# Reshaping a minibinder against a PaaI family thioesterase

The target was a PaaI family thioesterase from an Alphaproteobacteria bacterium: MSTFDLTTPVGFNKLVGFRLVEWEVGKASAELNMTGDHLNGLGIAHGGVLLAGLDYVLGMSGCYRAPPEGRRLCMTITLTSNFISPLKGPLLRANARVTGGGKTIFFAEGEIVDGDNKLIASATGSFRRLKDNPAT

The starting design was a minibinder of 78 residues: QKIRILVPRAIFAGKTPEQIAAELKKAEDPAKAKKFLTWLLRQAMSEEVKKALRALLESGSPLKVNELPDGRIEIVEN

The site comprised the target's N-terminal segment, a strand around Trp23 and a loop from Tyr64 to Arg71. The binder's first strand paired with the N-terminal segment, its following loop reached the strand around Trp23, and its second helix lay against the target's loop. All structures and binding outcomes here were predicted by computer, not measured.

## Step 1: A10S+L41P

With A10S+L41P, predicted affinity diminished greatly versus the starting design, which remained the running best. Binder Ala10 had touched target Glu22, and binder Leu41 target Thr136, but the variant could not be placed reliably. Proline may have disrupted the second helix, although this step did not separate the replacements.

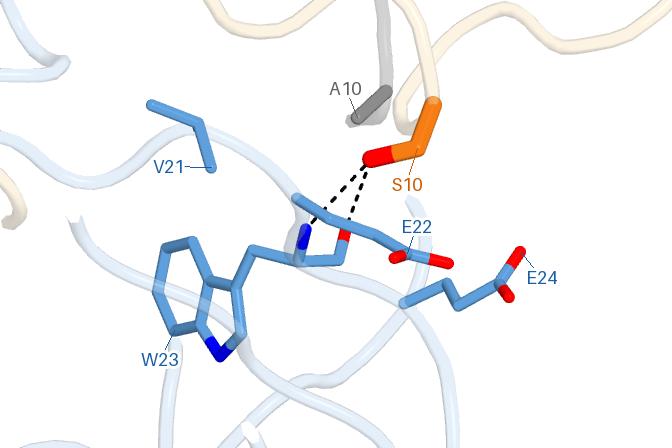
A10S is shown with target Val21 to Glu24, the old side chain in gray, the new in orange and the target's residues in blue. Throughout, dashed lines are the polar contacts of just the one model drawn; the text counts only contacts that most of the models share.

## Step 2: L6F+K15F

The L6F+K15F variant was modelled as a worse binder than the running best. Binder Phe6 kept the strand pairing but lost leucine's contact with target Asp5, whose salt bridge to binder Arg72 also disappeared. A new contact between binder Phe15 and target Pro67 apparently did not compensate.

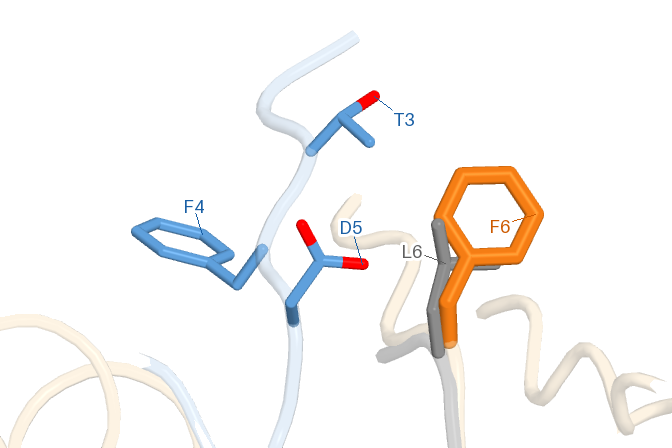
L6F is shown beside target Thr3, Phe4 and Asp5.

## Step 3: I5K+W39V

I5K+W39V gave a far worse predicted binder, with no dependable bound arrangement. Binder Ile5 had rested on target Phe4, while binder Trp39 had covered target Ala66, Pro67 and Pro68. Either a charge beside the phenyl ring or the loss of the broad indole could have been responsible.

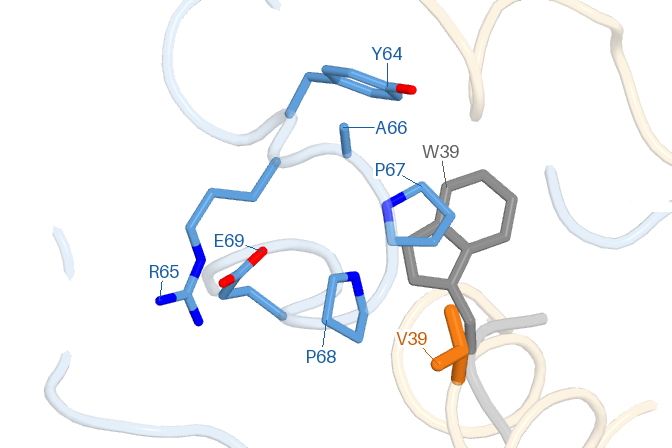
W39V is shown with target Tyr64 to Glu69.

## Step 4: R4A+L6F

The sequence containing R4A+L6F was predicted to bind more loosely than the running best. Both positions kept their backbone hydrogen bonds, but binder Ala4 no longer reached target Thr3, and binder Gln43 lost its bond to target Arg65. These losses may have outweighed new contacts elsewhere.

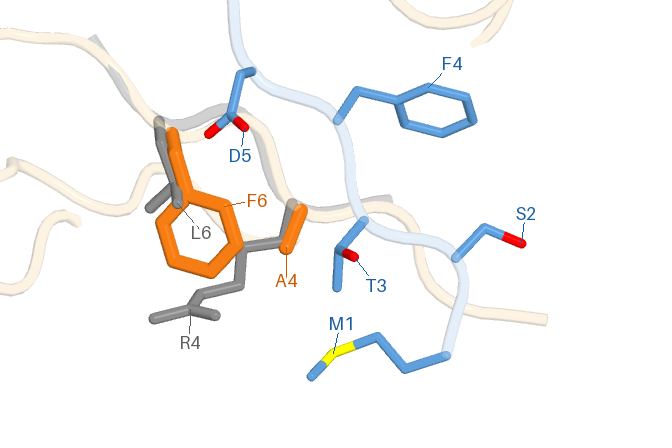
R4A and L6F are shown along target Met1 to Asp5.

## Step 5: W39R+S46F

The W39R+S46F variant was expected to bind far less strongly, and its placement was uncertain. Arginine may have been a poor substitute for binder Trp39 against the target's proline rings. Binder Ser46 had only grazed target Thr8 and Val10, so crowding by phenylalanine was also possible.

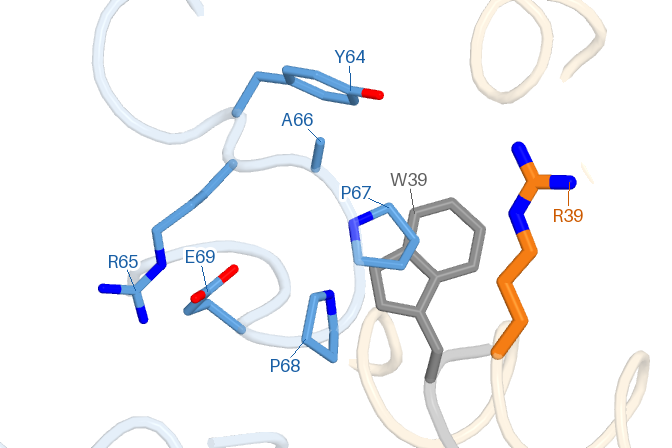
W39R is shown beside target Tyr64 to Glu69.

## Step 6: K2L+Q43E

When the binder carried K2L+Q43E, its computed affinity fell sharply, and no convincing complex emerged. Binder Lys2 had lain against target Met1, and binder Gln43 had hydrogen-bonded to the backbone of target Arg65 and Glu69. A negative charge so close to that loop may have been costly, though K2L could have contributed.

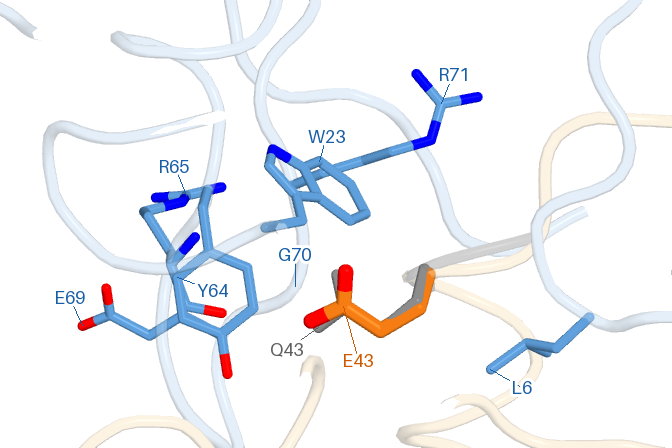
Q43E is shown among target residues including Trp23, Tyr64, Arg65, Glu69 and Arg71.

## Step 7: R4M+I5V

With R4M+I5V, predicted affinity dropped far below that of the running best. Binder Arg4 and Ile5 had together covered target Met1, Thr3 and Phe4. Valine ordinarily suits a strand, and without a trustworthy model of the complex, the size of the loss went unexplained.

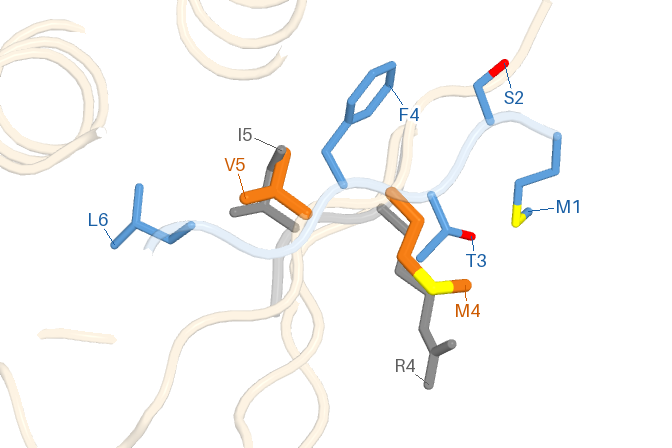
R4M and I5V are shown with target Met1 to Phe4 and Leu6.

## Step 8: L6Y+L40E

The L6Y+L40E variant was modelled as a much worse binder than the running best and found no settled position. Binder Leu6 had paired with the target's N-terminal segment, and binder Leu40 had nestled against target Leu6. A carboxylate in that nonpolar contact seemed the likelier cause, since burying charge is expensive.

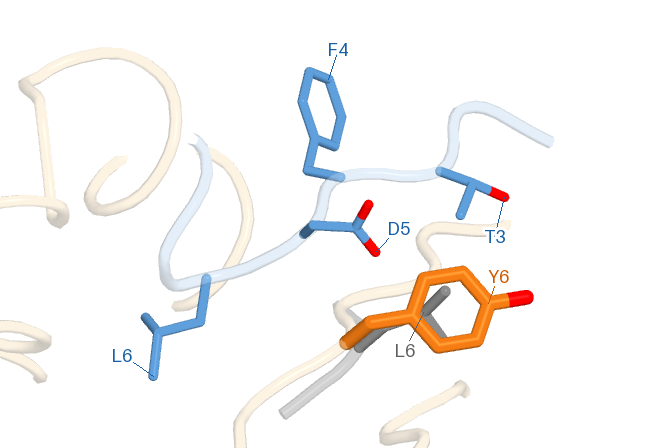
L6Y is shown with target Thr3 to Leu6, the variant laid onto the earlier design's pose.

## Step 9: A10S+L57Q

A10S+L57Q gave a better predicted binder and became the running best. Binder Ser10 kept alanine's contact with target Glu22 and added hydrogen bonds to the backbone of target Val21 and Trp23. Next door, binder Ile11 gained packing against target Tyr64.

A small hydroxyl can satisfy exposed backbone groups with little added bulk. Binder position 57 made no persistent target contact before or after, so serine was the more plausible contributor, though it was not isolated. The result also pointed to L41P as the liability in step 1.

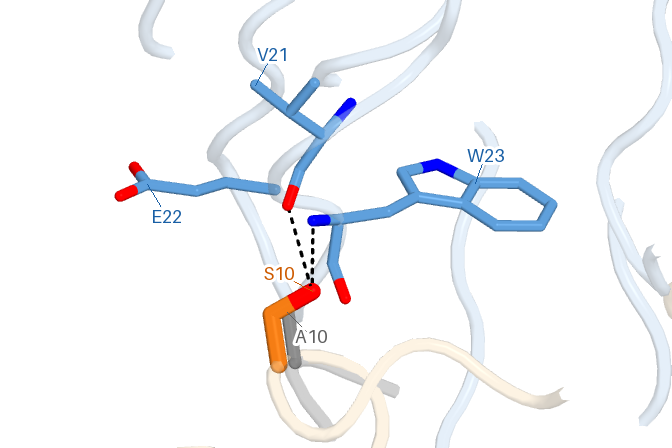
A10S is shown with target Val21, Glu22 and Trp23.

## Step 10: L6Y+R42E

The sequence containing L6Y+R42E was predicted to bind more loosely than the new running best. Binder Tyr6 kept leucine's contacts, but binder Ile5 left target Phe4. At binder position 42, a hydrogen bond moved from the backbone of target Pro68 to that of Gly70. An acid near target Glu69 may also have been unfavorable.

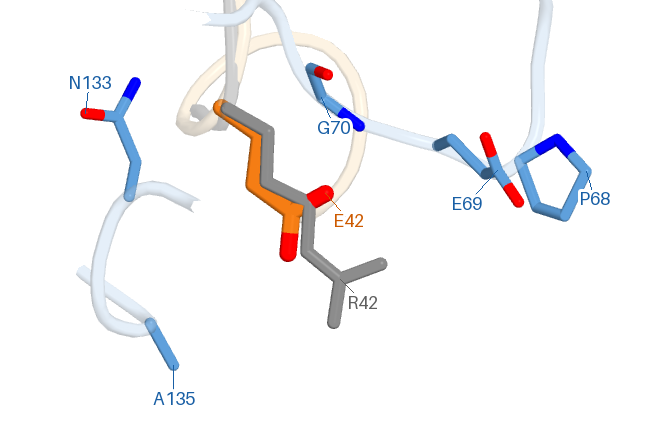
R42E is shown with target Pro68 to Gly70, Asn133 and Ala135.

## Step 11: I11L+M45E

The I11L+M45E variant was expected to bind more strongly, and both replacements were carried forward. Binder Leu11 retained the contacts with target Tyr64 and also reached Trp23. Binder Glu45 gave up methionine's packing against target Trp23 and Met60, but touched Val10 and formed a salt bridge with Arg71.

Binder Lys50 also ceased to sit close to that like-charged arginine. Better charge matching plausibly helped, while leucine may have made up for the lost packing against the tryptophan.

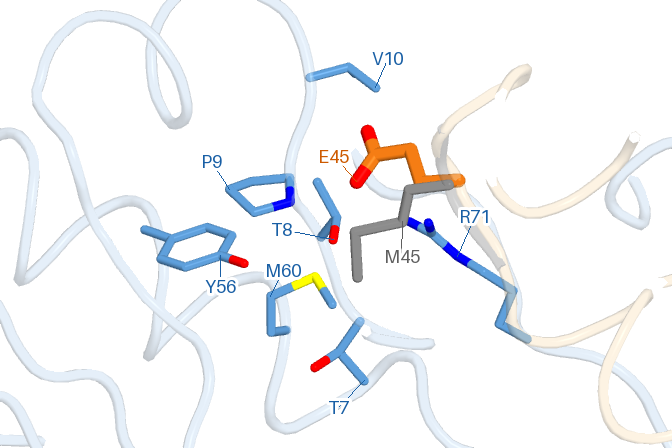
M45E is shown among target Thr7 to Val10, Tyr56, Met60 and Arg71.

## Step 12: L6R+K34E

When the binder carried L6R+K34E, its computed affinity held roughly steady, and the running best stood. Binder Arg6 preserved the strand pairing but lost contact with target Asp5, despite their opposite charges. Binder position 34 had no lasting contact with the target as either residue.

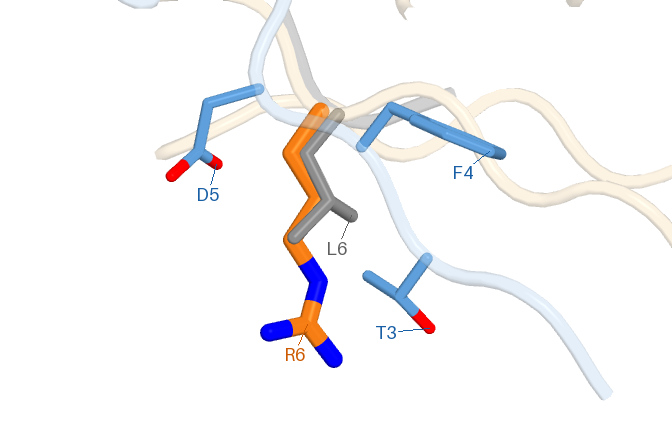
L6R is shown beside target Thr3, Phe4 and Asp5.

## Step 13: L6R+K51S

With L6R+K51S, predicted affinity was essentially retained, and neither replacement was adopted. Binder Arg6 again lay against target Thr3, while binder position 51 stayed outside the interface. Strand pairing relies on backbone atoms, which may explain why arginine was tolerated.

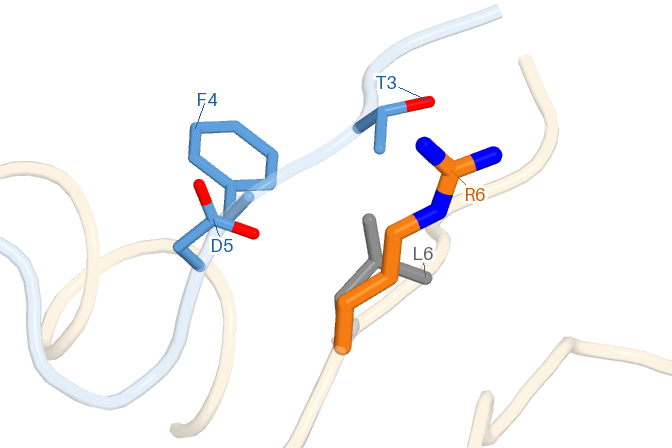
L6R is shown with target Thr3 to Asp5.

## Step 14: R4E+S46T

The R4E+S46T variant was modelled as a far worse binder than the running best. Yet binder Glu4 kept arginine's contacts and added a hydrogen bond to target Thr3, and binder Thr46 reached target Val10 as well as Thr8. The contacts did not explain the decline.

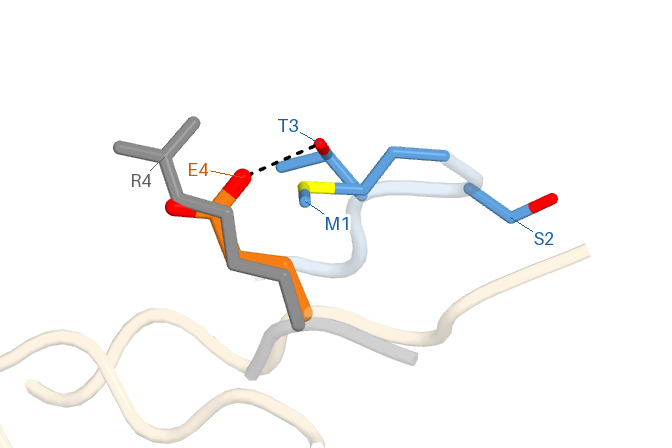
R4E is shown with target Met1, Ser2 and Thr3.

## Step 15: R42K+E45L

R42K+E45L gave a worse predicted binder. Binder Lys42 reproduced arginine's contacts. Binder Leu45 packed against target Thr7, Thr8, Met60 and Arg71 but could not form the salt bridge, and binder Lys50 again approached that arginine. Losing the acid was the likelier cause, although binder Trp39, Gln43 and Ser46 also shed contacts.

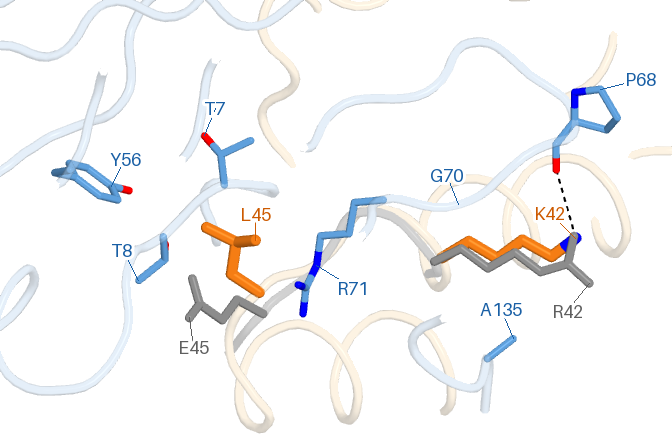
R42K and E45L are shown among target residues including Thr7, Thr8, Pro68, Gly70 and Arg71.

## Step 16: L40I+K50Y

The sequence containing L40I+K50Y was predicted to bind far more loosely, with no reliable orientation on the target. Binder Leu40 had contacted target Leu6, whereas binder Lys50 had no regular partner there. A β-branched isoleucine may have suited the helix or its packing poorly, but an effect of tyrosine could not be excluded.

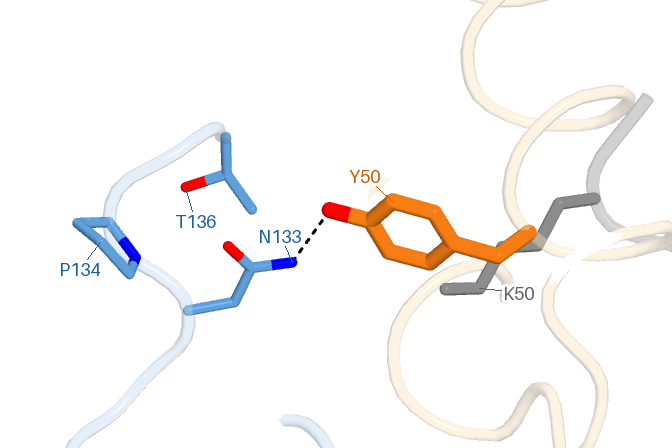
K50Y is shown with target Asn133, Pro134 and Thr136.

## Step 17: L6R+K64E

The L6R+K64E variant was expected to bind about as strongly as the running best, which was kept. Binder Arg6 maintained the backbone bonds to target Phe4 and Leu6, and binder position 64 did not engage the target. Added contacts, including binder Ile5 with target Leu6, brought no evident benefit.

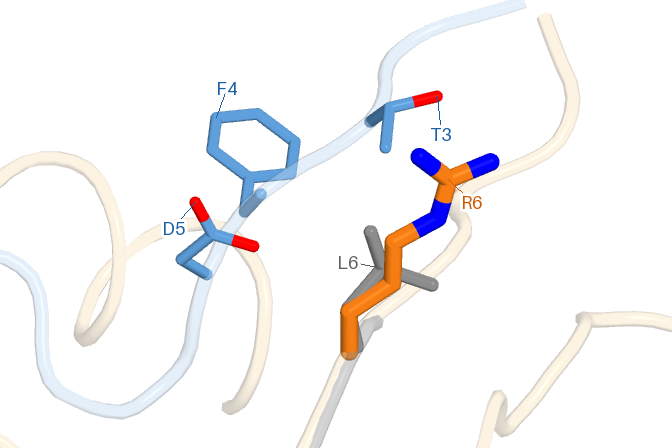
L6R is shown alongside target Thr3, Phe4 and Asp5.

## Step 18: Q43M+E45D

When the binder carried Q43M+E45D, its computed affinity rose, and both replacements were kept. Binder Met43 exchanged glutamine's hydrogen bonds to the target backbone for packing against target Trp23, Tyr64, Gly70 and Arg71. Binder Trp39 took up a bond to the backbone of target Arg65, and binder Leu11 gained a backbone bond with target Trp23.

The shorter binder Asp45 preserved both the contact with target Val10 and the salt bridge to Arg71. A flexible, nonpolar methionine probably suited the aromatic patch, though aspartate may have shared in the gain.

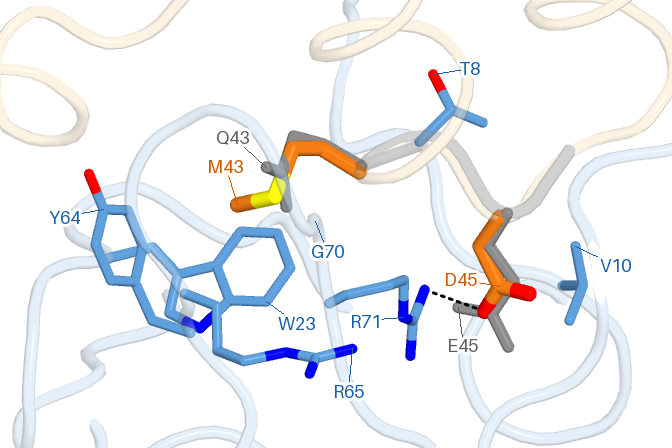
Q43M and E45D are shown among target residues including Val10, Trp23, Tyr64 and Arg71.

## The resulting design: A10S+I11L+Q43M+M45D+L57Q

The best design overall came from step 18 and was predicted to bind far better than the start, with a confidently modelled interface.

Its sequence was: QKIRILVPRSLFAGKTPEQIAAELKKAEDPAKAKKFLTWLLRMADSEEVKKALRALQESGSPLKVNELPDGRIEIVEN

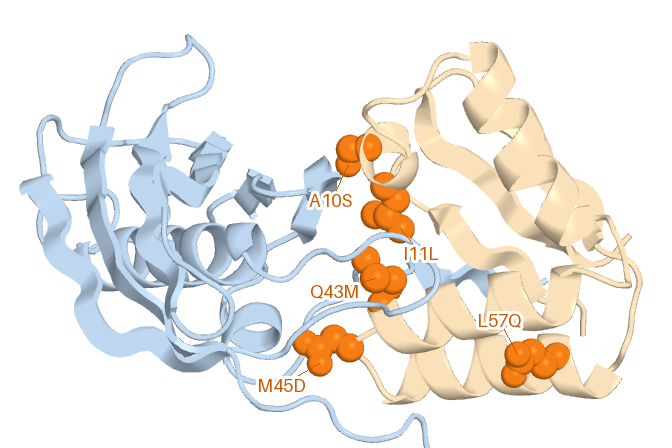
The whole final complex is shown with the target pale blue, the binder pale orange and the side chains that differ from the start as orange spheres.

## What the target wanted from a binder

The predictions favored a binder strand paired through positions 2, 4 and 6 with the target's N-terminal segment. Nonpolar binder residues accompanied it, with Ile3, Ile5 and Ala52 against target Phe4, and Val7, Leu40 and Val49 against target Leu6.

Around target Trp23 and Tyr64, they favored a small hydroxyl at binder position 10, leucine at 11 and methionine at 43. Along the target's loop, the preferred binder had tryptophan at 39 against the prolines, arginine at 42 bonded to the backbone, and an acid at 45 facing target Arg71.

Binder position 6 tolerated arginine, but every variant with an aromatic residue there fared worse. The predictions also disfavored variants that replaced binder Arg4, Ile5, Trp39 or Leu40, put proline in the second helix, placed glutamate at 42 or 43, or removed the acid at 45. Because replacements always came in pairs, each single-position preference remained an inference.